The target is an SCP2 sterol-binding domain-containing protein from Actinomycetota.

Target sequence: MASAAEVERSIRSLMKKLADASPAPDSIPDRTILCVLPDLKTAYRVELKKAKLRGLRKAETNEVTDARITARSDDLIALIDGRLGVAYAFLTGKVKIDAPASDLMMLRKLF

Starting binder, a nanobody numbered sequentially along its chain: QVQLQESGGGLVQPGGSLRLSCAASGTTIRRLKMGWYRQAPGKERELVASINILGNTDYAESVEGRFTISRDNVKNTLYLQMNSLKPEDTAMYYCRDVLTDSWGQGTQVTVSS

Modelled complex:
């Protein structure tokens, strides 16, 4: 189990990696995303806009967003660091992704 | 639209090395999912190596430990370093931008005595 501070640092590192990648703004739809961490009993909200992540804040675990990602704190950090594969985590239940089917297909093309 | 051009193929002896390059144009510096694929005569095209939006890499089992995929964001170029080459590595090698499903025309690698 990781601390909230470790999770926040990891999410901010993801925000920076995506910003440095400079993906085409029109190729990725805008979304609000809730990242739920059951082991920490908390959630984080980020906004995906023009293919960049921004606006990281704590949120209630039931906040309504366009997409919802649920994972344990250690698993989320491992996913961001690349130590845990996205497909493996999805198939084994280490991450739950509630999002439109088109978004899931796009995730496969990026990760 | 992404345009991709491979280079660096050639004839090499078993045990040798080659470095393939894939120059990308028509877009900004790319850090999205890209990959190297190969197709030997009479076989289906197969994934050799991929690098995702975060820079994490994945390799086919047959090349793990021998090949290294990398990306130079300044030159907007994808690389495949191929070491300890074997006759079984003989194929046409293609680079791909996964998001746009864009392919290069390929570069031939031939490993023969």
């Amino acid at each position: 189990m990781a601390s909230a501070a470790e999770v926040e640092r990891s999410i901010r590192s993801l925000m920076k990696k995506l910003a440095d990648a400079s993906p085409a703004p029109d190729s990725i739809p805008d979304r609000t995303i809730l990242c739920v961490l059951p082991d920490l009993k908390t959630a984080y909200r980020v906004e995906l806009k023009k293919a960049k992540l921004r606006g990281l804040r704590k949120a209630e675990t039931n906040e309504v967003t366009d997409a919802r990602i649920t994972a344990r704190s250690d698993d989320l950090i491992a996913l961001i660091d690349g130590r845990l594969g996205v497909a493996y985590a999805f198939l084994t239940g280490k991450v739950k992704i509630d999002a439109p089917a088109s978004d899931l297909m796009m995730l496969r093309k990026l990760f | 639209q992404v345009q991709l051009q491979e280079s660096g193929g050639g004839l090499v002896q078993p045990g040798g090395s080659l470095r393939l390059s894939c120059a990308a144009s028509g877009t900004t510096i790319r850090r999205l999912k890209m990959g190297w694929y190969r197709q030997a005569p009479g076989k289906e095209r197969e994934l050799v190596a991929s690098i995702n939006i975060l820079g994490n890499t994945d390799y086919a089992e047959s090349v793990e430990g021998r090949f290294t995929i990398s990306r130079d964001n300044v030159k907007n170029t994808l690389y495949l370093q191929m070491n300890s080459l074997k006759p079984e590595d003989t194929a046409m090698y293609y680079c791909r931008d996964v998001l746009t499903d864009s392919w290069g025309q390929g570069t031939q690698v031939t490993v023969s005595s």

All structures and effects described here come from computation, and none was measured in an experiment.

## Round 1

In the binder, Arg31 in CDR1 hydrogen-bonds to the backbone of target Asp20 and rests against Ala21, while Leu99 in CDR3 contacts target Lys109. True or false: R31P with L99I would boost affinity for the target.

Prediction: False; affinity goes down, and the starting binder remains the working design. The variant cannot be placed reliably on the target. Proline may constrain the loop, or isoleucine may fit poorly at 99.

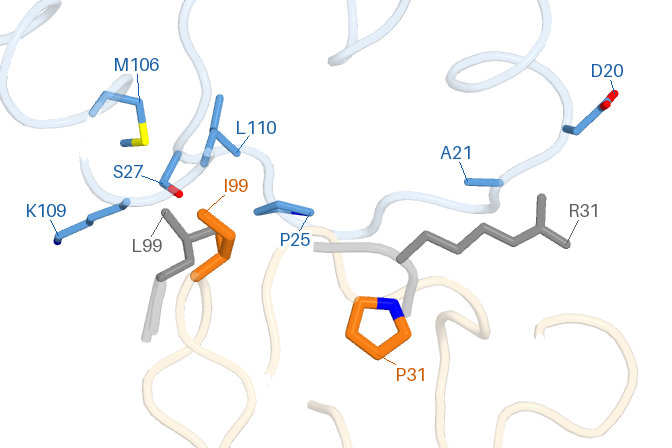
R31P and L99I near target Asp20, Ala21 and Lys109, with old side chains in gray, new ones in orange and target residues in blue. Here and below, any dashes link polar atoms that lie close in one sampled model; some don't hold up in repeat predictions, and the text doesn't count them.

## Round 2

Binder Thr28 and Ile29, both in CDR1, only graze target Ser22. Do T28E and I29V make this binder stickier?

Prediction: No, less sticky, so both are dropped. Neither new residue holds a lasting contact, and binder Ile53 and Leu99 lose their packing against target Leu110 and Lys109, respectively. These distant losses suggest that changes at the edge can unsettle the central fit.

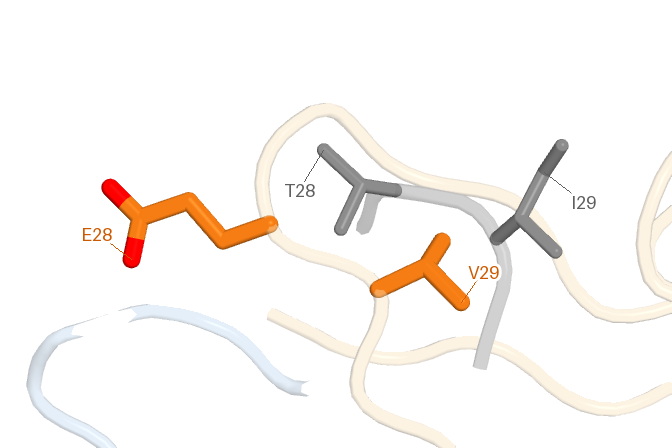
T28E and I29V, with the old binder laid onto the new pose and no target residue close enough to draw.

## Round 3

Binder Arg31 meets target Asp20 and Ala21, and its neighbor Leu32 lies against target Pro23. Do R31K and L32Y improve binding?

Prediction: No, the pair is roughly neutral and is not kept. Lys31 gives up the hydrogen bond and leans on target Ser22, while Tyr32 just brushes target Ala24. The original contacts here appear replaceable.

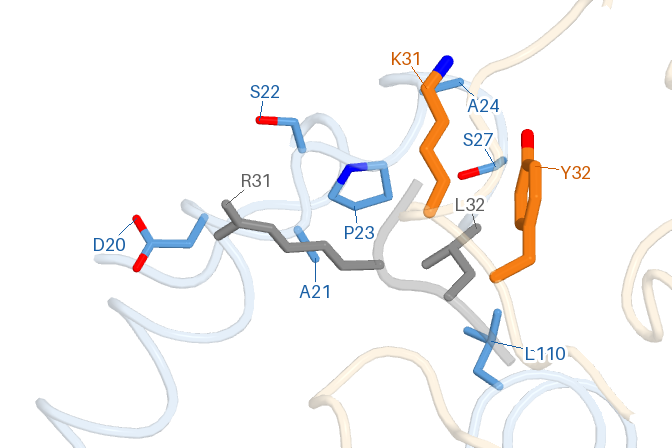
R31K and L32Y beside target Asp20 through Ala24.

## Round 4

In the binder's CDR2, Asn52 touches target Phe111, and Leu54 nestles among target Leu14, Lys17 and Phe111. How do N52T and L54S change binding?

Prediction: They erode it severely, and the working design stands. No dependable binding pose emerges. Serine is probably too small and polar for the greasy patch that leucine covers, though the change at 52 may contribute.

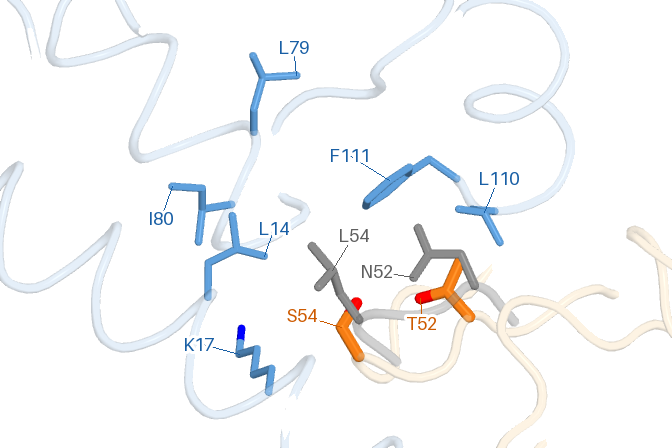
N52T and L54S laid onto the earlier design's pose, near target Leu14, Lys17 and Phe111.

## Round 5

Binder Leu32 contacts target Pro23, and Val98 in CDR3 contacts target Lys109. Should you expect L32T and V98Y to boost binding?

Prediction: Yes, a boost is likely, and both substitutions enter the working design. Thr32 hydrogen-bonds to the backbone of target Lys109, while Tyr98 lies against the same residue. Binder Lys33 trades its bond to target Arg108 and its packing with Lys109 for a backbone-to-backbone bond with Lys109, and binder Arg31 picks up Pro23.

The gain may come from a better grip on the target's exposed backbone, from an aromatic ring suited to lysine's long carbon chain, or from both.

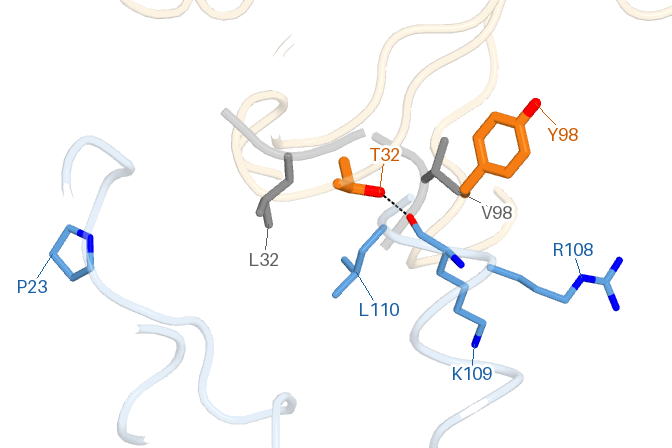
L32T and V98Y with target Pro23, Arg108, Lys109 and Leu110.

## Round 6

Binder Arg30 touches target Ala21 and hydrogen-bonds to Ser22. Binder Ile53 presses against target Leu110 and Phe111 and shares a backbone hydrogen bond with Leu110. Can R30T and I53A be regarded as beneficial?

Prediction: No, they are highly detrimental and are discarded. Ala53 keeps its hold on Leu110 but no longer reaches Phe111, and Thr30 touches Ser22 without bonding to it. Binder Arg31 leaves Pro23 for target Ala21 and Ala51, ending up near the like charge of target Lys52. Lost hydrophobic bulk at 53 is a plausible cause, alongside this CDR1 rearrangement.

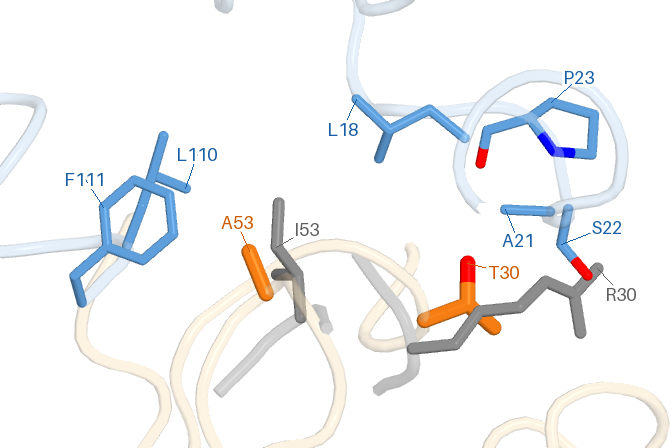
R30T and I53A near target Ala21, Ser22, Leu110 and Phe111.

## Round 7

Binder Arg31 now lies along target Ser22 and Pro23, bonding to the Ser22 backbone, and Asn56 in CDR2 touches target Gly82. True or false: R31K with N56D would raise affinity.

Prediction: False; affinity stays about level, and the working design is unchanged. Lys31 keeps the packing without the hydrogen bond, Asp56 still meets Gly82, and binder Ile53 adds target Pro23. Both replacements resemble the originals in shape, which may explain the indifference.

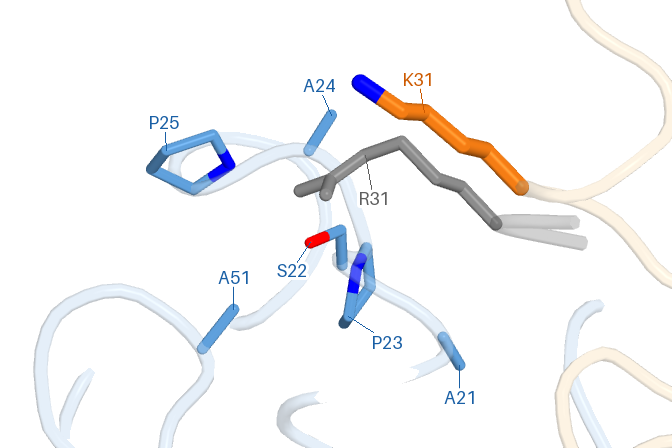
R31K beside target Ser22 and Pro23.

## Round 8

Binder Leu54 sits among target Leu14, Lys17, Leu18 and Phe111, while Leu99 touches target Met106 and Lys109. Do L54N and L99A make the binder stickier?

Prediction: No, far less sticky, so both leucines stay. The binder shifts, leaving Asn54 against target Ile80 and Ala99 skimming target Pro23 and Pro25. Binder Lys33 switches its hydrogen bond from Lys109 to Arg108, and binder Ile53 loses its packing with Leu110. Removing hydrophobic anchors from separate loops probably lets the binder slide.

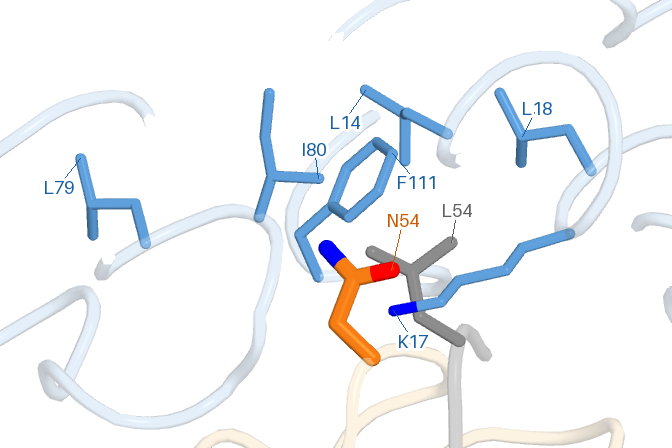
L54N among target Leu14, Lys17, Leu18, Ile80 and Phe111.

## Round 9

Binder Arg31 engages target Ser22 and Pro23, and Asn56 meets target Gly82. Do R31Q and N56S improve binding?

Prediction: No, they make it worse and are set aside. Gln31 moves to target Ala21, while Ser56 stays on Gly82. Binder Thr28 and Arg30 gain contacts with target Ala21 and Lys17, respectively, and binder Asn52 bonds to the Phe111 backbone. With gains accompanying the losses, the contacts do not clearly explain the decline.

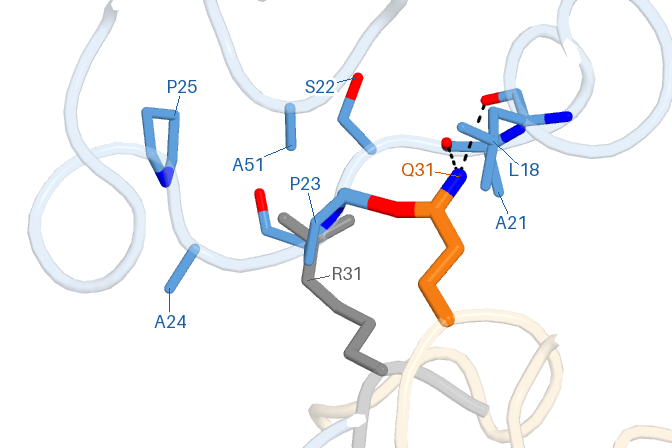
R31Q near target Ala21, Ser22 and Pro23.

## Round 10

Binder Thr32 bonds to the backbone of target Lys109, and Leu54 covers target Leu14, Lys17, Leu18 and Phe111. What do T32I and L54E do to binding?

Prediction: They erode it sharply, and neither is kept. The variant has no trustworthy placement on the target. Isoleucine lacks threonine's hydroxyl, and glutamate brings a charge to a mostly nonpolar patch. Burying that charge probably costs more than nearby Lys17 can repay.

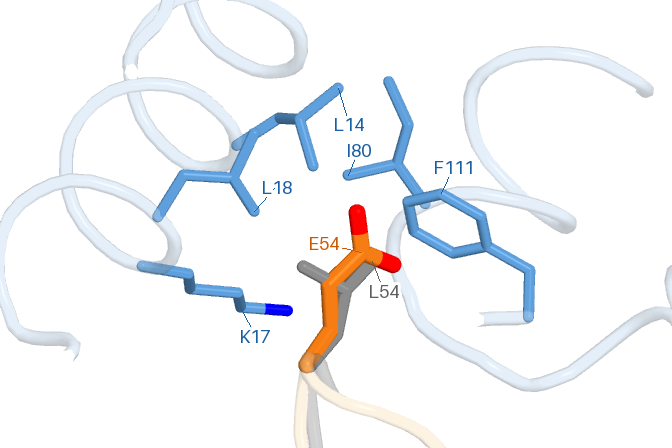
L54E laid onto the earlier design's pose, near target Leu14, Lys17, Leu18 and Phe111.

## Round 11

Binder Lys33 shares a backbone bond with target Lys109 and lies against Leu110 and Phe111. Binder Leu54 occupies the patch around target Leu14 and Phe111. Should you expect a boost from K33L and L54I?

Prediction: No, expect a decline; the working design stays. Leu33 touches target Lys109, Leu110 and Phe111 but lacks the backbone bond. Ile54 keeps Leu14, Leu18 and Phe111 while losing Lys17, and binder Leu99 adds target Pro25. The drop is milder than in the rounds with polar residues at 54, consistent with a need for hydrophobicity there.

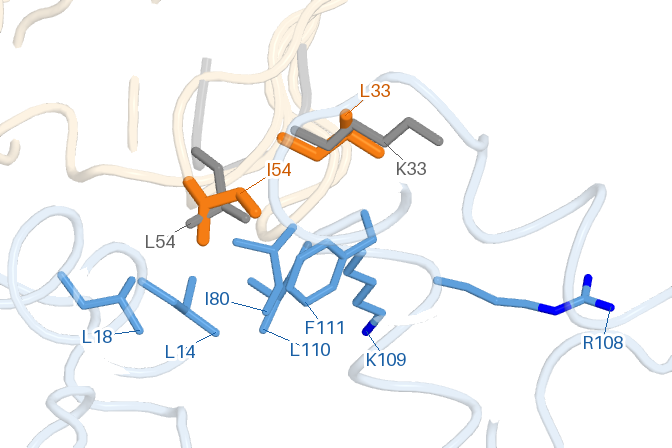
K33L and L54I with target Leu14, Leu18, Lys109, Leu110 and Phe111.

## Round 12

Binder Tyr98 and Leu99 both flank target Lys109, and Leu99 also reaches Met106. Can Y98F and L99D be considered beneficial for engaging the target?

Prediction: No, they are strongly detrimental and are dropped. Phe98 preserves its contact, but Asp99 loses Met106 and scarcely reaches Lys109. Although aspartate could in principle pair with lysine, this spot seems to reward nonpolar contact with the lysine's stem. The missing hydroxyl at 98 may also matter.

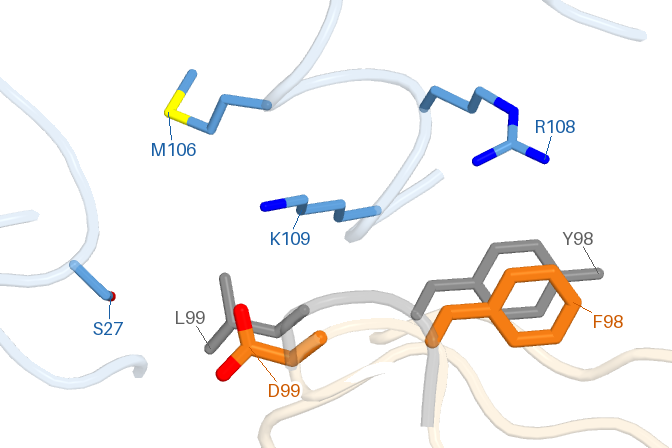
Y98F and L99D near target Met106 and Lys109.

## Round 13

Binder Thr28 has no persistent target contact, whereas Lys33 bonds to the backbone of target Lys109 and touches Leu110 and Phe111. True or false: T28I with K33P would boost affinity.

Prediction: False; affinity falls steeply, and the working design holds. The binder's position becomes uncertain. Proline is the likelier culprit, since it restricts the main chain and has no amide hydrogen to donate at a position involved in backbone pairing.

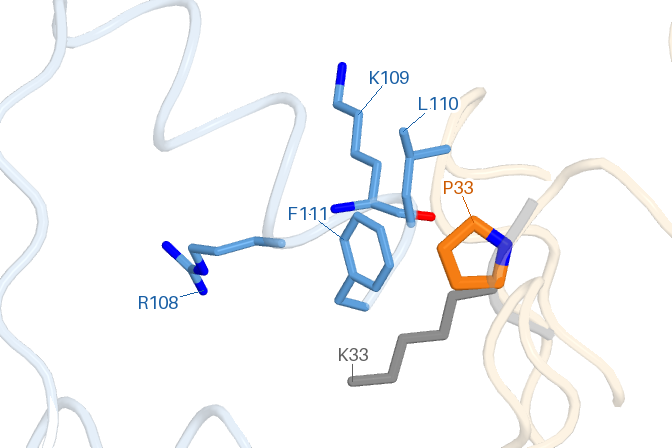
K33P laid onto the earlier design's pose, beside target Arg108 through Phe111.

## Round 14

Binder Tyr98 rests on target Lys109, and Leu99 spans target Met106 and Lys109. Do Y98V and L99V make the binder stickier?

Prediction: No, much less sticky, so neither is adopted. Both valines only skim Lys109, with Val99 also grazing Leu110. Binder Lys33 and Ile53 lose their backbone bonds, and Asn56 leaves target Gly82. Valine is nonpolar but apparently too short here, and a weaker CDR3 grip may loosen the other loops.

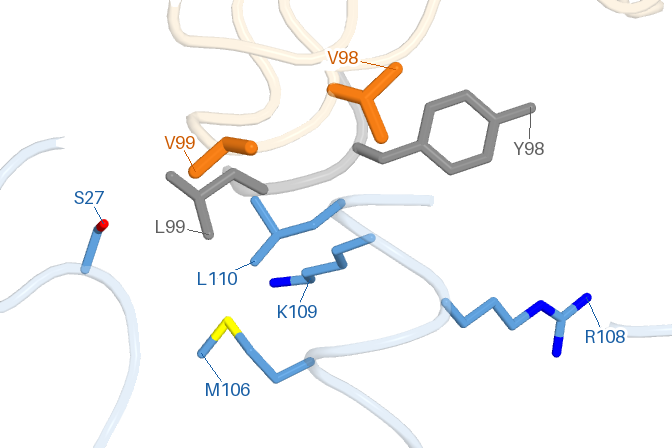
Y98V and L99V near target Met106, Lys109 and Leu110.

## Round 15

Binder Thr28 makes no regular contact, and Asn56 touches only target Gly82. Do T28N and N56Y improve binding?

Prediction: Yes, and both join the working design. Asn28 still has no stable partner. Tyr56 spreads across target Lys17, Ile80, Asp81 and Gly82, hydrogen-bonding to Lys17 and the Ile80 backbone. Its ring covers surface that asparagine, aspartate and serine do not reach, making it the likelier source of the gain, although it is not tested alone.

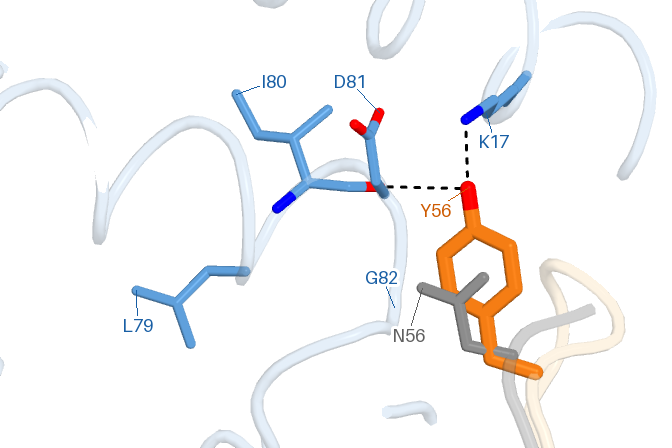
N56Y against target Lys17, Ile80, Asp81 and Gly82.

## Round 16

Binder Arg31 bonds to the backbone of target Ser22. Binder Lys33 pairs with the backbone of target Lys109 and touches Leu110 and Phe111. How do R31A and K33R change binding?

Prediction: They boost it, and both are carried forward. Ala31 fits against target Ala21 and Pro23. Arg33 keeps the Lys109 bond and Leu110 contact, leaves Phe111, and bonds to the backbone of target Arg108 despite their like charges.

Binder Asn28 and Arg30 now engage target Ala21. Binder Leu54 trades Lys17 for Ile80, and Tyr56 loses its bonds to those residues. A closer CDR1 fit and the added backbone bonding plausibly outweigh these losses.

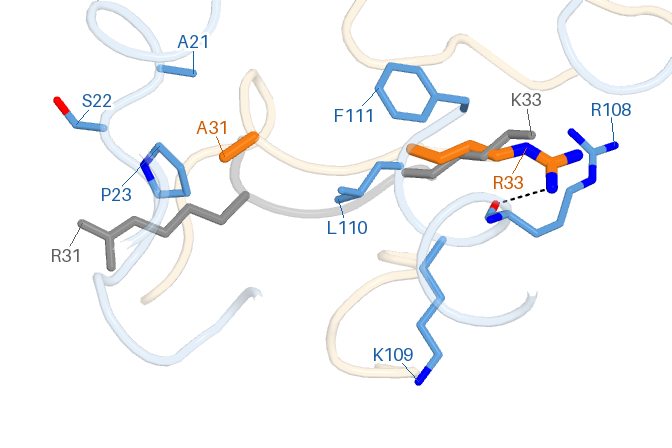
R31A and K33R with target Ala21, Pro23 and Arg108 through Phe111.

## Round 17

Binder Asn28 now hydrogen-bonds to the backbone of target Ala21, and Tyr98 lies against target Lys109. Should you expect N28D and Y98L to boost binding?

Prediction: No, expect a decline; both are rejected. Asp28 touches Ala21 without the bond, perhaps because its side chain cannot donate a hydrogen to a backbone carbonyl. Leu98 still meets Lys109 but offers no flat aromatic face. Either change could be responsible.

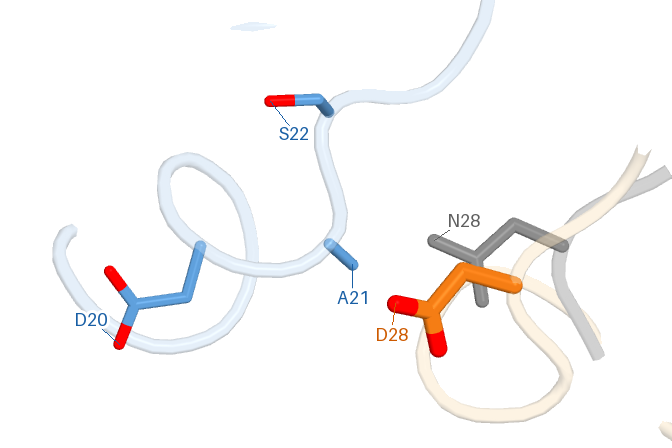
N28D beside target Asp20, Ala21 and Ser22.

## What the target wants

The best design comes from round 16 and carries T28N, R31A, L32T, K33R, N56Y and V98Y. It is predicted to bind far better than the starting nanobody, with a confidently modelled interface.

Final sequence: QVQLQESGGGLVQPGGSLRLSCAASGTNIRATRMGWYRQAPGKERELVASINILGYTDYAESVEGRFTISRDNVKNTLYLQMNSLKPEDTAMYYCRDYLTDSWGQGTQVTVSS

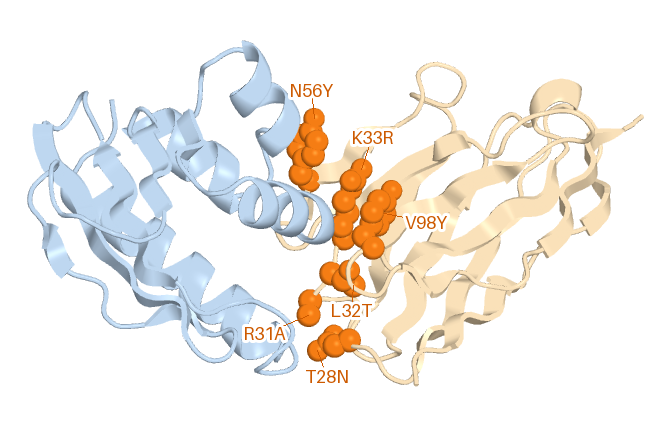
The final complex, with the target in pale blue, the binder in pale orange and side chains that differ from the start as orange spheres.

Because the substitutions come in pairs, preferences at individual positions are inferences. The predictions favor a binder that grips target Arg108 through Phe111 by the backbone. Binder Arg33 bonds to Arg108 and Lys109, Ile53 to Leu110, and Asn52 to Phe111. Thr32 also belongs to the favored combination, though its earlier bond is not among the final contacts.

Around this stretch, the predictions favor substantial nonpolar side chains: binder Ile53 against target Leu110 and Phe111, Leu54 against Ile80 and Phe111, and Leu99 against Met106, Lys109 and Leu110. Tyrosine suits binder position 98, beside target Lys109, and position 56, where it finally lies along target Gly82 through Gly85.

At the target's Asp20 to Pro23 edge, the favored arrangement has a hydrogen-bond donor at binder 28, a small alanine at 31, and Arg30 forming a salt bridge with Asp20.

The predictions argue against polar or charged residues at binder 54, shorter or beta-branched residues at 99, trimming 53 to alanine, acidic residues at 28, and proline at 31 or 33.